# Minibinder mutations against a fimbrial-type adhesion domain

The starting design was a 93-residue minibinder that laid its second and third helices against strands and loops of the target, a fimbrial-type adhesion domain-containing protein from Gammaproteobacteria.

Starting design: SSGLTDEEVLATFRREVAEVVEEYAGESHTIMLQQLSQRVQGVLPNFAIFVKYQKRLIKVWLDFQDGKLSRDEAVDKMVATLFEAYKEQEAAQ

Target: MEFEMKKNLLSIIVLSTFFLSAQSNAIEHTEKNVGTITINGSVTANPTCQLQDIQPVLLPPVQASNFGDDRIAKTDAQPLFIQFSNCNDSIANIQLKIPKQAKRLLKNQVENSSNVDIAIFDANKNIIDLSNEKPKEFNLNIDSDTKTADFSFEINYMKPNGLDATPGLVKSSLAFDVIYSDVVVD

Helix 2 ran past target Gln83, Phe81 and Pro79, while helix 3 reached target Ala123, Asp143 and the strand around Ser152. All structures and effects came from computational prediction, with nothing measured in a lab.

## Phe47→His + Val51→Leu

On binder helix 3, Phe47 nestled among target Pro79, Phe81, Ala123, Ser152, Phe153 and Glu154, and Val51 touched target Ser152. The calculation strongly disfavored the pair, and no reliable binding mode emerged. Polar histidine may suit this largely nonpolar patch poorly, though the leucine could also be responsible.

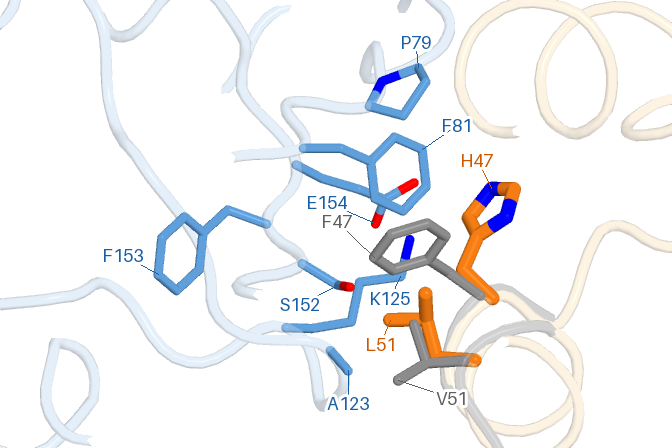
Phe47→His + Val51→Leu overlaid on the parent's pose near target Pro79, Phe81 and Ser152, with old side chains gray, new ones orange and target residues blue. Dashes in these pictures mark polar contacts in a single prediction; some don't hold up in repeat predictions, and the text doesn't count them.

## Glu27→Arg + Gln54→Arg

Binder loop residue Glu27 had no steady partner, while Gln54 on helix 3 hydrogen-bonded to target Ser152. Together the mutations were predicted to stabilize the complex, and this design became the parent for further mutations. Arg27 formed a salt bridge with target Asp53, whereas Arg54 only grazed target Asp150 and Ser152. Binder Phe50 gained contact with target Phe81 as binder Gln34 lost it. Positive charge near target aspartates probably helped, but neither mutation was tested alone.

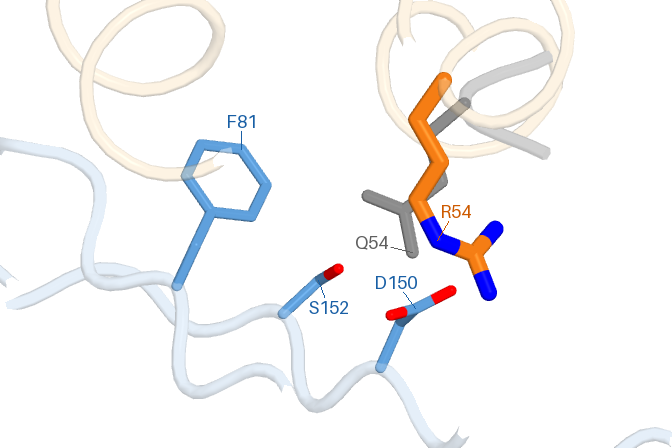
Gln54→Arg beside target Phe81, Asp150 and Ser152.

## Ser28→Asn + Phe50→Asp

In the parent, loop residue Ser28 hydrogen-bonded to the backbone of target Asp53, and Phe50 on helix 3 leaned on target Phe81. This combination was predicted to be very harmful, and the binder could not be placed with confidence. Putting a carboxylate against an aromatic ring is one plausible cause.

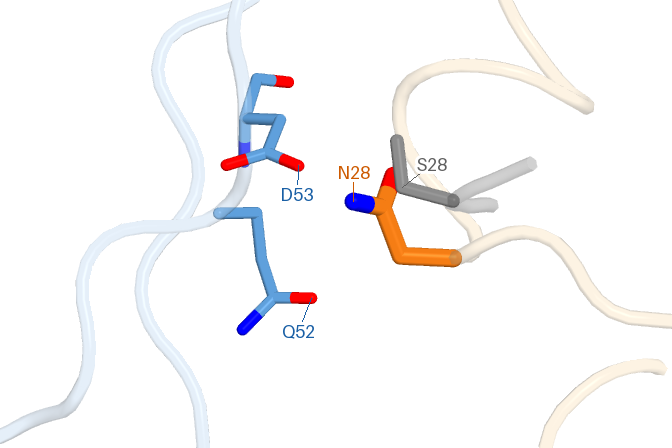
Ser28→Asn near target Gln52 and Asp53.

## Leu33→Thr

Binder Leu33, on helix 2, rested against target Phe81. Threonine was predicted to destabilize the complex greatly. It still touched the ring, but binder Arg27 lost its salt bridge to target Asp53. A shorter, more polar side chain probably covered the ring less well.

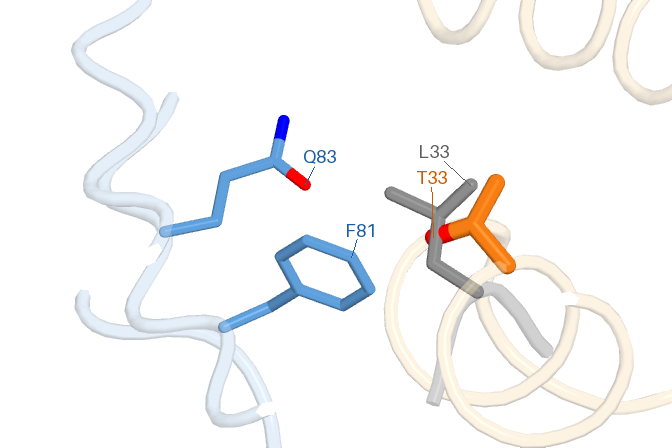
Leu33→Thr with target Phe81 and Gln83.

## Phe47→Arg

This mutation replaced the binder ring lying between target Pro79, Phe81 and Ala123. The design was heavily disfavored by the calculation and had no dependable pose. A flexible, charged side chain likely could not reproduce the ring's nonpolar packing.

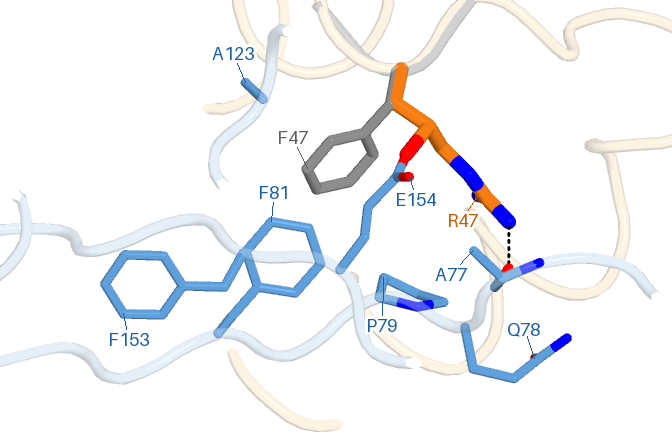
Phe47→Arg among target Pro79, Phe81, Ala123 and Glu154.

## Ile31→His + Gln41→Ile

Along binder helix 2, Ile31 touched target Gln55, and Gln41 hydrogen-bonded to the backbone of target Ala77. Changing both was predicted to be severely harmful, leaving the binder's position uncertain. Isoleucine's side chain cannot make that hydrogen bond, which may be part of the reason.

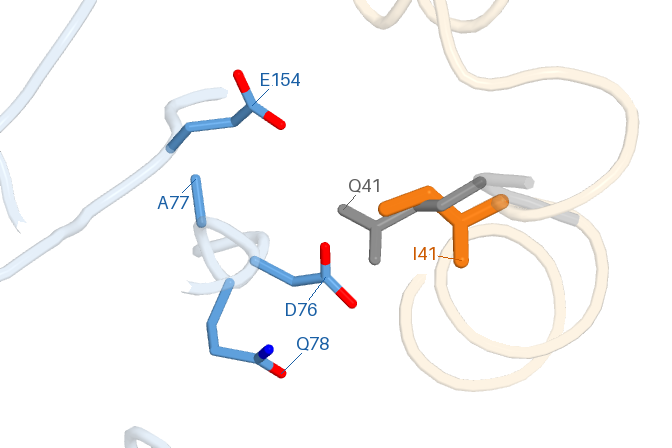
Gln41→Ile near target Asp76, Ala77 and Gln78.

## His29→Tyr

Early in binder helix 2, His29 lay against target Gln52 and hydrogen-bonded to target Gln83. The calculation favored tyrosine, which joined both arginines in the new parent. Tyr29 packed against both glutamines, binder Ile31 reached target Asp53, and binder Arg54 gained a salt bridge with target Asp150. The larger ring may have seated both helices better.

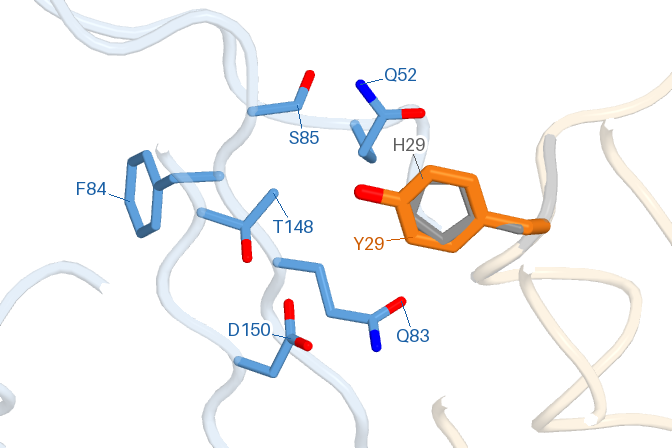
His29→Tyr beside target Gln52, Gln83 and Ser85.

## Leu33→Phe

Binder Leu33, still against target Phe81, was exchanged for an aromatic residue. A large destabilization of the complex was predicted. Phe33 kept the contact, but binder Phe50 lost its own with that target ring, suggesting crowding. Taken with the threonine result, this pointed to a space sized for leucine.

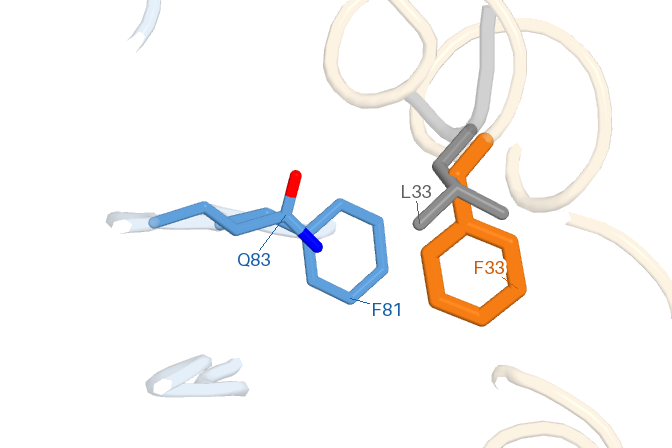
Leu33→Phe with target Phe81 and Gln83.

## Ser28→Tyr + Gln38→Ile

Binder Ser28 bonded to the backbone of target Asp53, while Gln38 on helix 2 hydrogen-bonded to target Gln78 and touched target Pro79. The design was strongly disfavored by the calculation. Tyr28 and Ile38 lay against target Asp53 and Pro79 respectively, but both hydrogen bonds and the binder's Arg27 salt bridge disappeared. Packing apparently did not make up for these polar links.

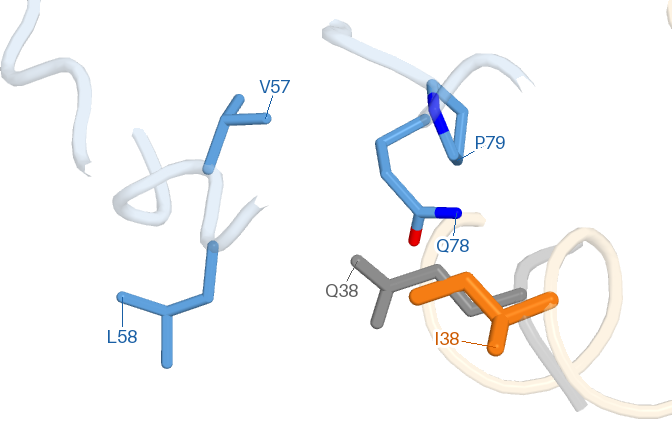
Gln38→Ile near target Val57, Gln78 and Pro79.

## Phe47→Tyr

A hydroxyl was added to binder Phe47, which spanned the target's Phe81 and Phe153 strands. This was predicted to be harmful, though less so than the earlier changes involving this position. Tyr47 kept the same neighbors and added a hydrogen bond to the backbone of target Phe153. The contacts did not explain the result, although burying a hydroxyl may cost more than the bond repays.

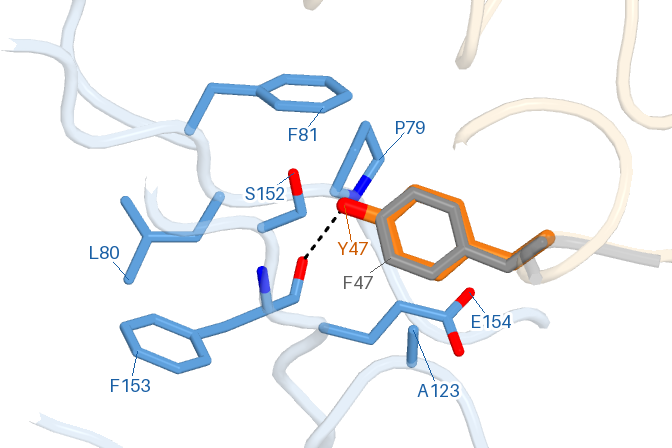
Phe47→Tyr among target Pro79, Phe81, Ala123 and Phe153.

## Thr30→Ser + Gln41→Arg

On binder helix 2, Thr30 touched target Phe81 and Gln83, hydrogen-bonding to the latter, and Gln41 bonded to target Gln78 and the Ala77 backbone. The pair was predicted to destabilize the complex sharply. Ser30 made hydrogen bonds with target Phe81 and Gln83 but no longer packed against the ring. Arg41 gained a salt bridge to target Glu154 and lost the bond to target Gln78. Either loss might have outweighed the new polar contacts.

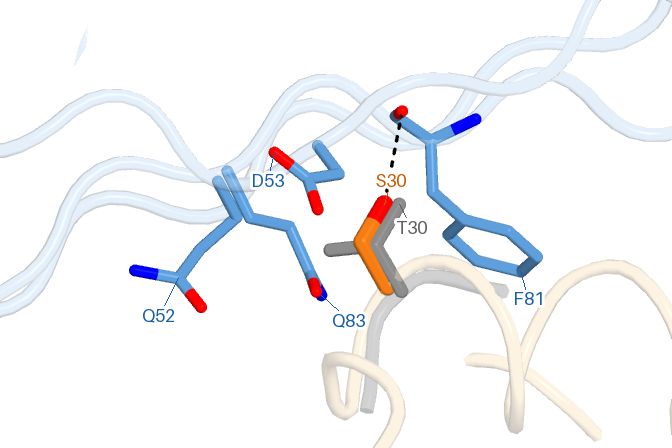
Thr30→Ser beside target Asp53, Phe81 and Gln83.

## Tyr29→Leu

The parent's Tyr29 lay across target Gln52 and Gln83. The calculation disfavored leucine here. Leu29 retained only target Gln83, and binder Arg27 and Ile31 both lost hold of target Asp53. A broad, flat ring seemed better able to span the glutamines.

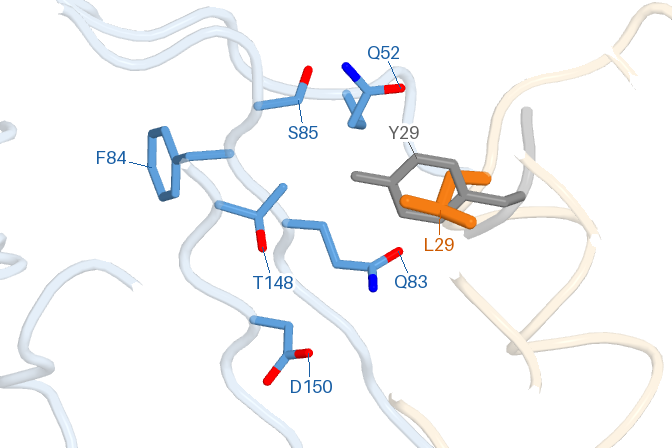
Tyr29→Leu near target Gln52, Gln83 and Ser85.

## Tyr29→Ser + Gln34→Tyr

Binder Tyr29 covered target Gln52 and Gln83, whereas Gln34 on helix 2 only brushed target Gln55, Pro56, Val57, Pro79 and Phe81. These mutations were predicted to do considerable harm. Ser29 hydrogen-bonded to target Gln83 and Tyr34 pressed on target Pro79 and Phe81, but binder Ser28 and Thr30 lost hydrogen bonds. Removing one ring, adding the other, or both may have shifted the helix.

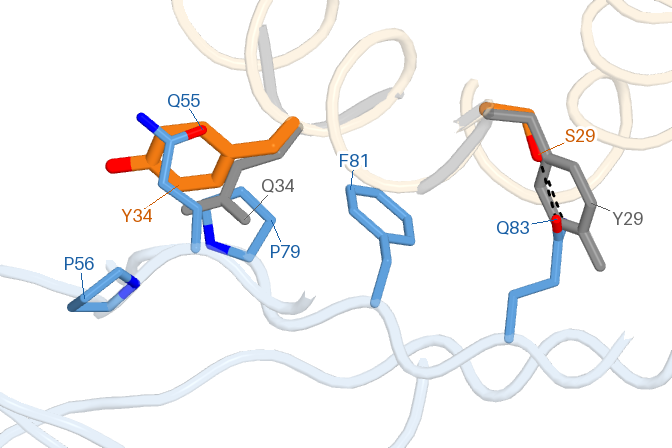
Tyr29→Ser + Gln34→Tyr near target Pro79, Phe81 and Gln83, with the parent overlaid on the new pose.

## Gln34→Asn

Binder Gln34, in light contact around target Pro56 and Pro79, was shortened by one methylene. The calculation disfavored this by a wide margin. Asn34 skimmed target Pro79, Leu80 and Phe81, while binder Arg27 and Ile31 let go of target Asp53. Glutamine's reach toward the target's Pro56 loop may matter, but such faint contacts hardly explained so large an effect.

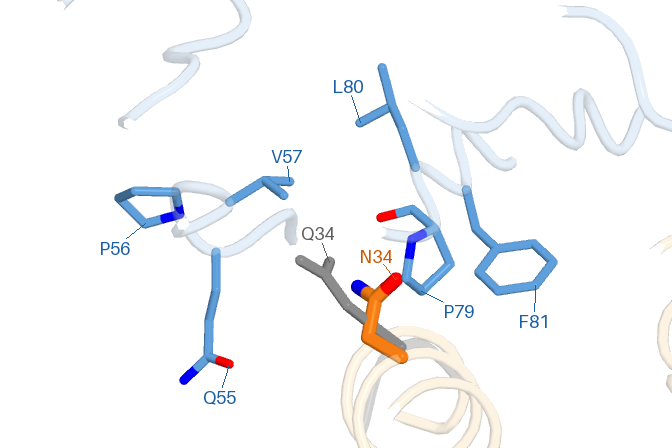
Gln34→Asn between target Pro56, Pro79 and Phe81.

## Gln34→Phe + Ile58→Gln

Both binder residues made only glancing contacts, Gln34 around target Pro79, and Ile58 on helix 3 with target Gln83 and Asp150. The resulting complex was predicted to be much less stable. Phe34 settled on target Pro79 and Gln58 hydrogen-bonded to target Gln83, yet binder Arg27, Ser28 and Ile31 all lost target Asp53. That loss probably outweighed the local gains.

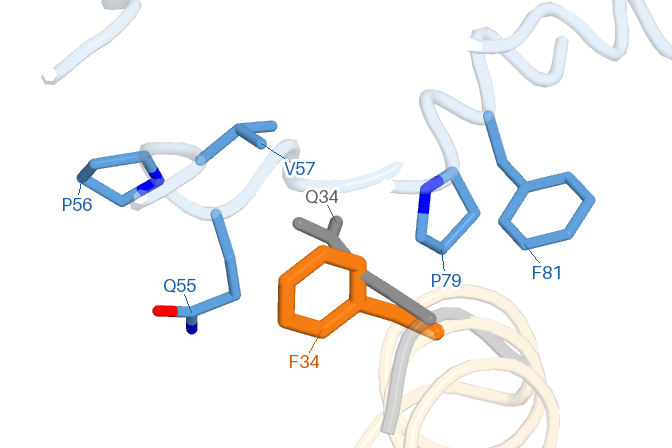
Gln34→Phe near target Gln55, Pro56 and Pro79.

## Ser28→Asp + Leu33→Thr

Binder Ser28 held the backbone of target Asp53, and binder Leu33 met target Phe81. The calculation strongly disfavored this design. Asp28 scarcely reached target Gln52 and Asp53, Thr33 stayed on the ring, and binder Thr30 lost its hydrogen bond to target Gln83. Repulsion between the aspartates was possible, but Leu33→Thr alone had already been strongly disfavored in an earlier parent.

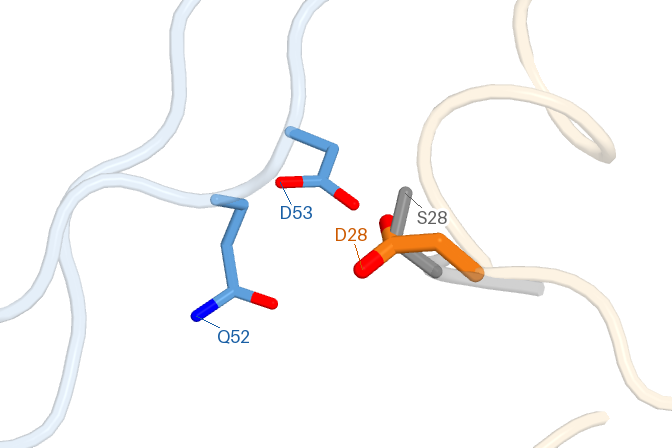
Ser28→Asp beside target Gln52 and Asp53.

## Glu27→Arg + His29→Tyr + Gln54→Arg

The best design overall carried these three mutations. The calculation strongly favored it over the start and modelled its interface with confidence.

Final design: SSGLTDEEVLATFRREVAEVVEEYAGRSYTIMLQQLSQRVQGVLPNFAIFVKYRKRLIKVWLDFQDGKLSRDEAVDKMVATLFEAYKEQEAAQ

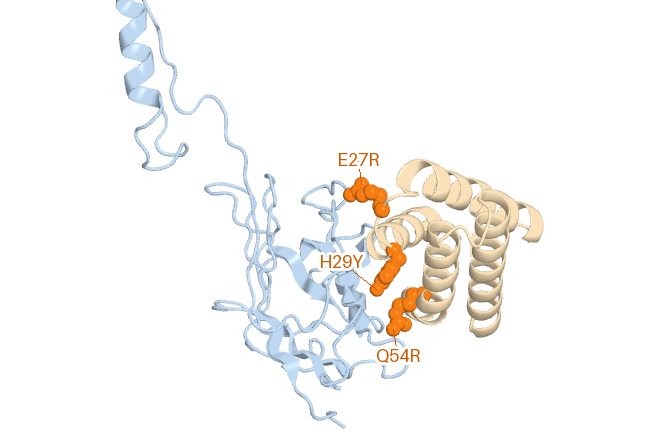
The whole final complex, with the target pale blue, the binder pale orange and the side chains of binder Arg27, Tyr29 and Arg54 as orange spheres.

## What this target wants from a binder

The predictions favored a closely fitted nonpolar center around target Pro79 and Phe81, with phenylalanine at binder position 47, leucine at 33 and probably phenylalanine at 50. At the edge, they favored tyrosine at 29 across target Gln52 and Gln83, and arginines at 27 and 54, tested only together, facing target Asp53 and Asp150. They also favored keeping binder Gln34 despite its light contact. The hydrogen-bonding binder residues Ser28, Thr30, Gln38 and Gln41 appeared worth keeping too, though that evidence came from paired mutations.

The predictions disfavored added polarity or charge at binder position 47, smaller or bulkier replacements at 33, and a shorter side chain at 34. Many disfavored designs gained contacts while loosening the hold on target Asp53, so a new contact was a poor guide unless the rest of the interface was checked too.